Substitutions in a minibinder against D-alanine--poly(phosphoribitol) ligase subunit 2

The target is D-alanine--poly(phosphoribitol) ligase subunit 2 from Fournierella.

Target sequence: MNEAQFEQKVRCLLAEACGSSAALNEGADLLETGLLDSLALITLLAGLEDMGVEIQPTQVERDAFRTADSIAELCKTFARQAGVVV

Starting binder sequence: GLRIRPEVVSEAEARAIRREFVELAKHISPERRAEAERVLAEASRQLGLTDREQFNAAAIPIGPRTVLIPLQRDDGIWVLYRVEVNN

Co-folded model of the target and the binder:
């Protein structure tokens, strides 16, 4: 799939994992607000695995998970490395 | 207070537990999730978890007073903490 399609799937997955489309709001701090709690994080990571992307939280700076935009960029980087996107 | 029972597990067991509870997470109320996060925070203080260890942890409510916390310690060992809430 192309990167735009992948990013859209990541953003949908993120909103689903957090239980709210507020997770996608521009500049929303998912860590400070608690929208991305530990269960949301494992849900997000499981959904990424289903798409062929494996990310271990200990391999990445915590701040990479702070916003929807930073998560999208992180996931695209790992997707390129995994050959999931072209 | 909390009663914390550790069990060393393999990475495969820890990942399987996390994966199994992803499906259950969809049925956990926001109130129950918030309680589990508070339990994780308190358990982290009692266990002396680093910020990295705490971020790697998952707080899985498996009963009305029980939270399961699989995590990898900084030494690489996977531990499954069964936390029971007293009171």
């Amino acid at each position: 799939m192309n990167e735009a399609q992948f990013e859209q799937k990541v953003r949908c997955l993120l909103a689903e994992a957090c239980g709210s489309s507020a997770a996608l709001n521009e500049g929303a701090d998912l860590l400070e607000t608690g929208l991305l709690d530990s269960l949301a994080l494992i849900t997000l990571l499981a959904g990424l695995e289903d798409m062929g992307v494996e990310i271990q939280p200990t391999q990445v700076e915590r701040d990479a998970f702070r916003t929807a935009d930073s998560i999208a960029e992180l996931c695209k980087t790992f997707a390129r490395q995994a050959g999931v996107v072209v | 207070g909390l009663r914390i029972r550790p069990e060393v597990v393999s990475e495969a067991e820890a990942r399987a537990i996390r994966r199994e509870f992803v499906e259950l997470a969809k049925h956990i109320s926001p109130e129950r999730r918030a309680e589990a996060e508070r339990v994780l925070a308190e358990a982290s203080r009692q266990l002396g978890l680093t910020d990295r260890e705490q971020f790697n942890a998952a707080a899985i409510p498996i009963g009305p007073r029980t939270v399961l916390i699989p995590l990898q310690r900084d030494d690489g060992i996977w531990v499954l903490y069964r936390v029971e809430v007293n009171n």

All structures and outcomes described here are computed predictions, not laboratory measurements.

1. If R19A is introduced into the starting binder, the predicted verdict for binding is impairment. R19, in the binder's first helix, forms salt bridges with target E49 and D50, lies against target A46 and donates a hydrogen bond to its backbone. Alanine has neither the reach nor the charge for these interactions, and the variant cannot be placed on the target with confidence. The likely inference is that this acidic stretch of target helix needs a long, positively charged partner. The starting design remains the incumbent.

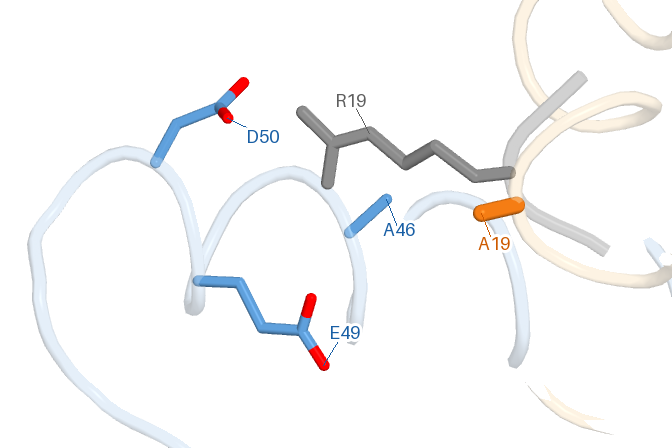
R19A near target A46, E49 and D50, with the old side chain in gray, the new one in orange and target residues in blue. Dashes in these pictures mark polar contacts in a single prediction; the text counts only contacts that most of the models share.

2. The model says F55V weakens the interface with the target. F55, in the binder's third helix, rests its ring among target L41, P57, R62 and F65, a largely nonpolar patch. With valine, no reliable bound arrangement emerges. Valine is also hydrophobic, but it is short and branched, so it probably cannot cover the surface that the ring spans. F55 is retained.

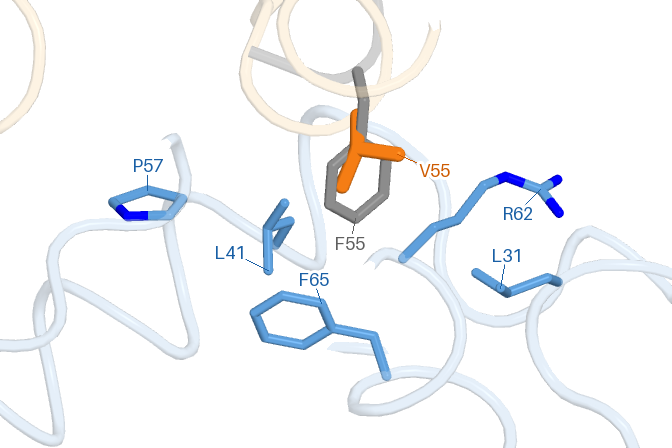
F55V with target L31, L41, P57, R62 and F65.

3. According to the prediction, A58I makes the binder worse at holding the target. A58 lies in the binder's second strand, with its methyl group against target I42. A larger hydrophobic residue might seem a good match for that neighbor, yet the isoleucine variant has no dependable docking geometry. There may simply be too little room for a branched side chain where the strand meets the target helix. The incumbent is unchanged.

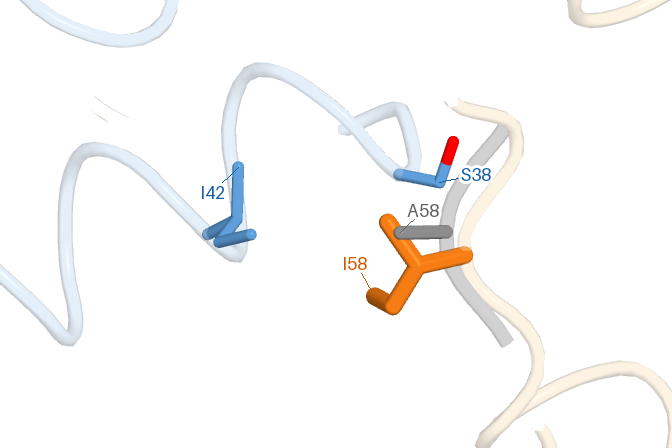
A58I with target S38 and I42.

4. If R15Q and V22L are introduced together, binding is expected to suffer. Both positions are in the binder's first helix, where R15 pairs with the carboxylates of target E49 and E54, and V22 touches target I42, T43 and A46. The position of the variant on the target is uncertain, so its new contacts cannot be read. Glutamine removes a complementary charge, while leucine alters the size and shape of a packing residue. Either could be responsible, and neither is kept.

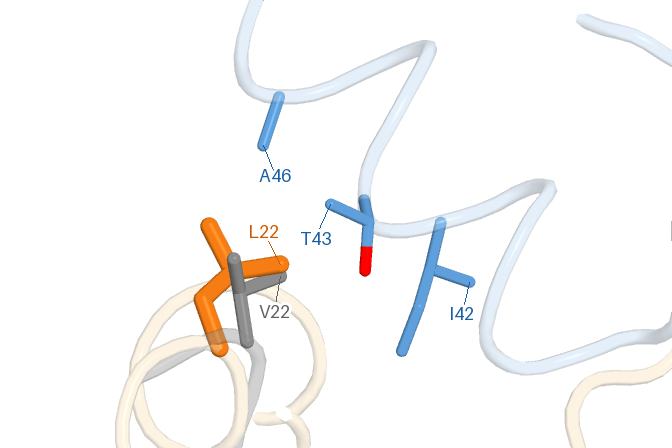
V22L with target I42, T43 and A46.

5. The model says V22I leaves the interface about as strong as before. Isoleucine at binder position 22 keeps the contacts with target I42 and T43 but not the one with A46. Elsewhere, binder R18 comes to lie against target I42, and binder F55 loses touch with target P57. The site appears to tolerate a slightly larger side chain that branches as valine does, with gains and losses roughly in balance. The starting design remains the incumbent.

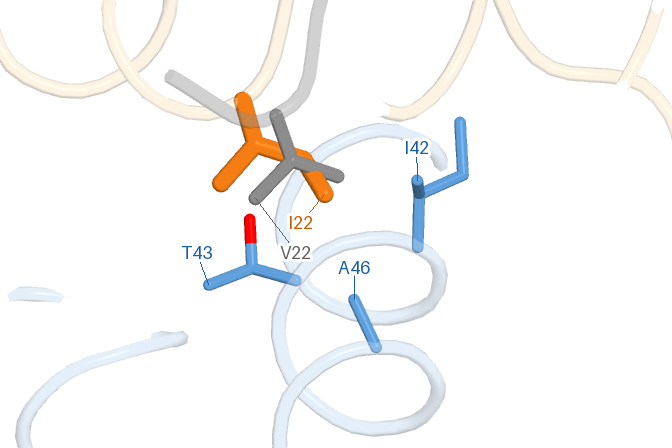
V22I with target I42, T43 and A46.

6. According to the prediction, L71A makes the binder better at holding the target. Position 71 is in the binder's third strand, and neither leucine nor alanine makes a persistent contact with the target there. The contacts therefore do not explain the gain. A smaller side chain may let the binder's own strands and helices settle differently, but this is conjecture. The L71A variant becomes the incumbent.

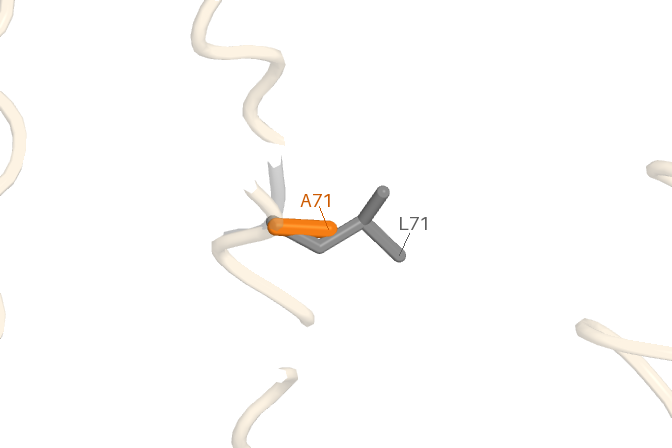
L71A, with no target residue close enough to be drawn.

7. If P70I is added, the predicted verdict is a large improvement. This position, also in the binder's third strand, has no lasting contact with the target before or after the substitution. The new contacts appear elsewhere: binder F21, in the first helix, now meets target L39 and I42, and binder E37 fits against target S38. Proline lacks a backbone amide hydrogen and often disrupts a sheet, whereas isoleucine is well suited to strands. A more regular strand plausibly helps the binder present its interface residues, including the F21 ring, to the target's exposed hydrophobic side chains. The incumbent now carries L71A and P70I.

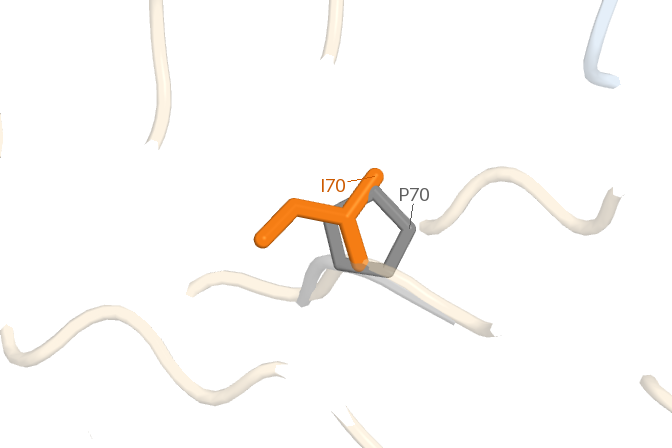
P70I, with no target residue near enough to be shown.

8. The model says R18Q and N56G together strengthen the interface. In the incumbent, R18 of the binder's first helix leans on target I42, while N56 of the third helix contacts target P57 and hydrogen bonds to its backbone. Afterward, Q18 only grazes I42, and G56 only grazes P57 and T58. Both positions make less contact, so the contacts offer no direct explanation. Removing a charge beside a hydrophobic residue could help, as could making room beside the target loop, but the effects cannot be separated. Both substitutions join the incumbent.

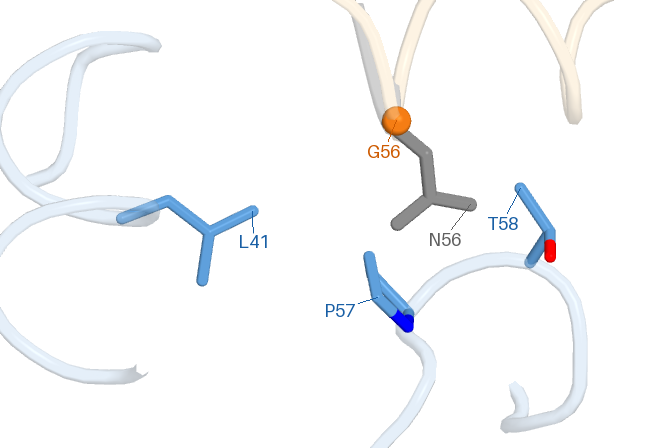
N56G with target L41, P57 and T58.

9. According to the prediction, E37L with A58Y makes the binder far worse at holding the target. E37, in the binder's second helix, sits close to the like charge of target D37, but it also hydrogen bonds to both the side chain and the backbone of target S38. Leucine still touches these residues and forms no such bonds. At binder position 58, tyrosine contacts target L41 and I42, where alanine contacted S38 and I42.

Binder Q18 gains a contact with target I42, and binder Q72 a hydrogen bond to target T58. Meanwhile, binder R19, F21 and V22 lose their contacts with target A46, L39 and T43, respectively, which suggests that the first helix shifts. Lost hydrogen bonds and added bulk are both plausible causes, the latter in line with A58I. Neither substitution is kept.

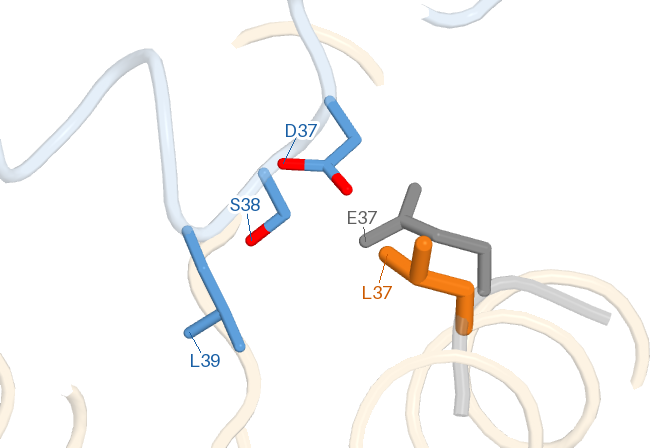
E37L with target D37, S38 and L39.

10. If A59L is introduced, the expected result is severe impairment. A59, in the binder's second strand, makes a backbone hydrogen bond to target S38. Leucine has the same backbone groups, yet the bond disappears and the residue only brushes target S38 and L39. Binder F21 also loses target L39 and I42, and binder A58 loses target S38, although binder Q18 gains a contact with target I42. The larger side chain probably prevents the close approach that the backbone bond requires. A59 is retained.

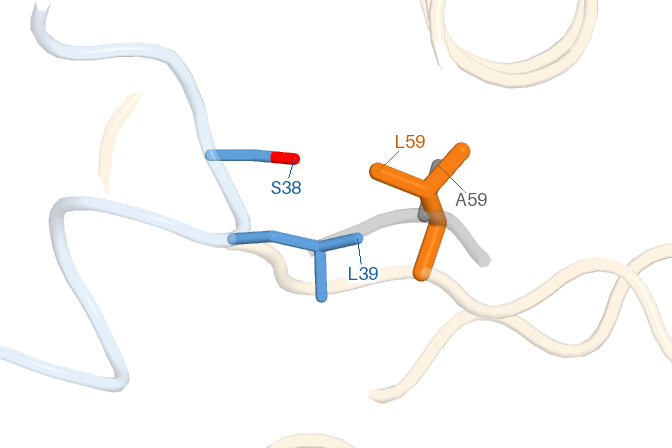
A59L with target S38 and L39.

11. The model says R19V with E37Y greatly weakens the interface. In the incumbent, binder R19 bridges to target E49 and D50 and lies on A46, while binder E37 hydrogen bonds to target S38. The variant yields no trustworthy placement on the target. Valine cannot form salt bridges, and tyrosine replaces a carboxylate with a bulky, uncharged ring. The result agrees with that of R19A, but the share due to each substitution is unknown. The incumbent stands.

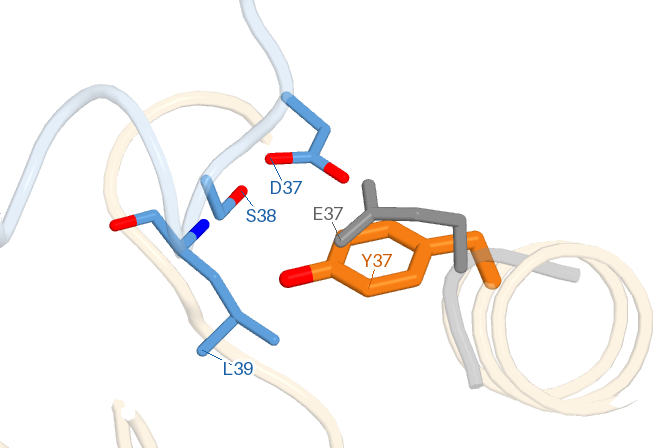
E37Y with target D37, S38 and L39.

12. According to the prediction, R19A with A58G leaves the binder much less able to hold the target. Alanine at binder position 19 makes no consistent target contact, so the salt bridges to target E49 and D50 and the contact with A46 are gone. Glycine at binder position 58 lacks the methyl group that met target S38 and I42, and now scarcely reaches them. A new contact between binder F55 and target L31 does not compensate. R19A alone was unfavorable in the starting design and probably contributes here, while the cost of A58G remains unresolved. Both are discarded.

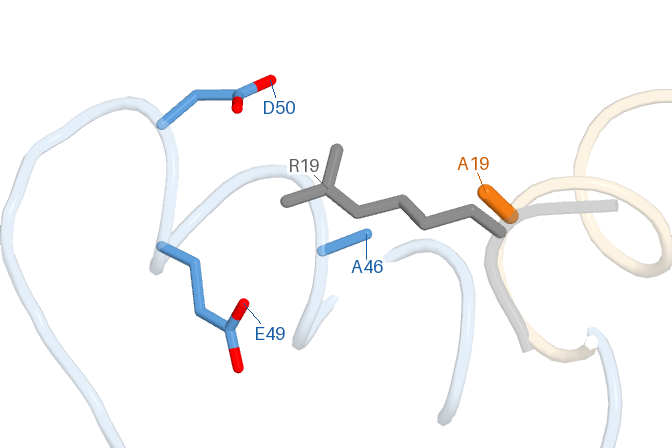
R19A with target A46, E49 and D50.

13. If E37K is introduced, the predicted verdict is a large impairment. On charge alone, lysine on the binder looks a better neighbor for target D37 than glutamate. However, K37 merely touches D37 without forming a salt bridge, and the hydrogen bonds to target S38 vanish. Binder A59 also loses its backbone bond to S38, and binder F21 and F55 lose target L39 and P57, respectively. The glutamate's ability to accept hydrogen bonds from S38 appears to outweigh any repulsion from D37, a reading that also fits the variants containing E37L and E37Y. E37 is retained.

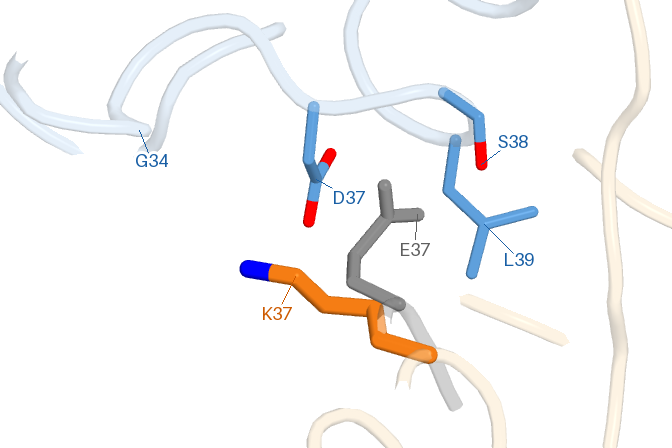
E37K with target G34, D37, S38 and L39.

14. The model says F55E with Q72N sharply weakens the interface. Glutamate at binder position 55 keeps contact with target R62 and forms a salt bridge with it, but gives up target L41, P57 and F65. In the binder's third strand, Q72 has only a marginal contact with target T58, and the shorter asparagine has no stable one. The substitutions are not tested separately, but F55V points to the missing ring as the likelier cause. A salt bridge seems a poor exchange for broad hydrophobic coverage. The incumbent is unchanged.

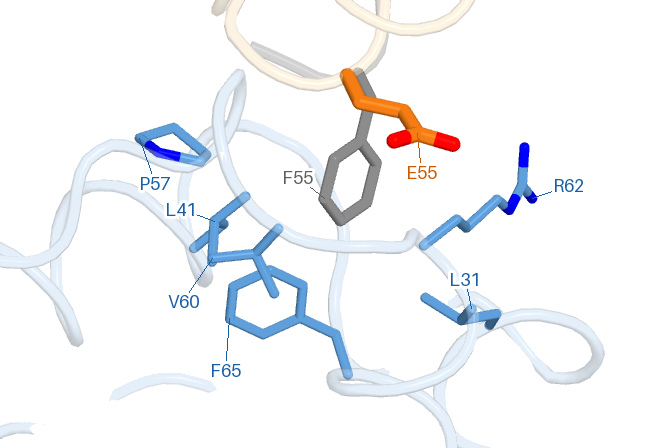
F55E with target L31, L41, P57, V60, R62 and F65.

15. According to the prediction, Q18K with D51E makes the binder no better or worse at holding the target. Lysine at binder position 18 skims target I42, as glutamine does. Position 51, in the binder's third helix, makes no sustained target contact with either acidic side chain. Both positions appear peripheral, and the tolerance of lysine argues against charge removal as the reason for the gain in variant 8. Neither substitution is carried forward.

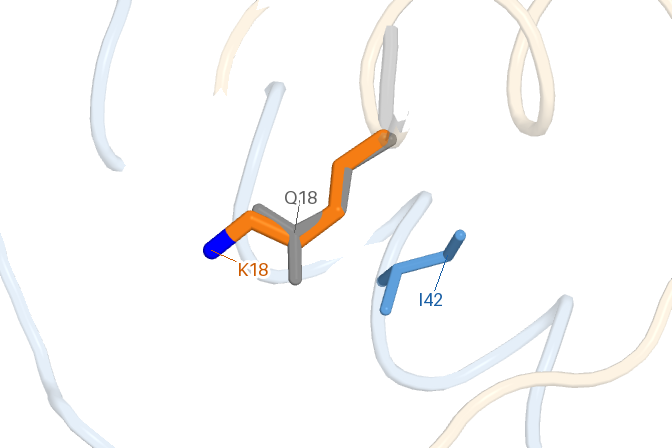
Q18K with target I42.

16. If E11R and Q72E are introduced, the predicted verdict is essentially no change. Position 11, in the binder's first helix, does not engage the target as either glutamate or arginine. Glutamate at binder position 72 keeps the same faint contact with target T58 as glutamine. Neither new charge finds a partner on the target, which probably explains the lack of effect. The incumbent is retained.

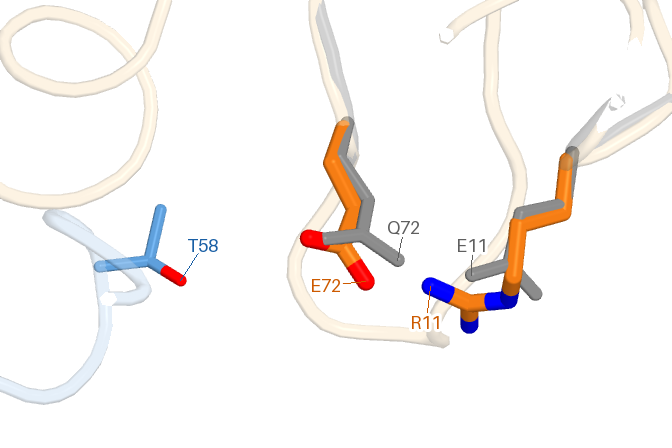
Q72E and E11R, with target T58.

The best design overall is variant 8, which carries R18Q, N56G, P70I and L71A. Its modelled interface is confident, and it is predicted to bind far better than the starting design.

Final binder sequence: GLRIRPEVVSEAEARAIQREFVELAKHISPERRAEAERVLAEASRQLGLTDREQFGAAAIPIGPRTVLIIAQRDDGIWVLYRVEVNN

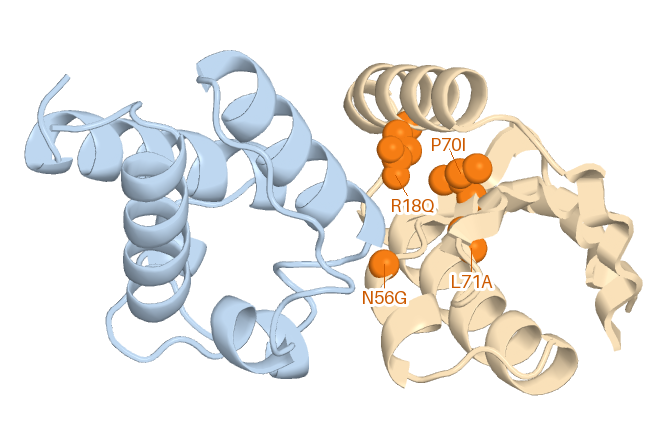
The final complex, with the target in pale blue, the binder in pale orange and the side chains that differ from the start as orange spheres.

For this target, the predictions favor hydrophobic coverage combined with specific polar contacts. Target L39, I42 and T43 are covered by nonpolar side chains from binder F21, V22, A25, A58 and I60, with either valine or isoleucine tolerated at position 22. The patch formed by target L41, P57, R62 and F65 favors a large aromatic residue at binder position 55. The target's acidic residues are met by arginines: binder R19 pairs with E49 and D50, R15 with E49 and E54, and R33 with D37. Of these, only R19 is tested alone. Target S38 favors glutamate at binder position 37 and a close approach by the binder's second strand, with alanine at positions 58 and 59.

The predictions argue against adding bulk at binder positions 58 and 59, shortening R19, replacing the F55 ring with a small or charged group, and exchanging E37 to relieve its apparent charge conflict. They also favor attention to the binder's own fold, since isoleucine at position 70 and alanine at position 71 each improve predicted binding without making a steady contact with the target.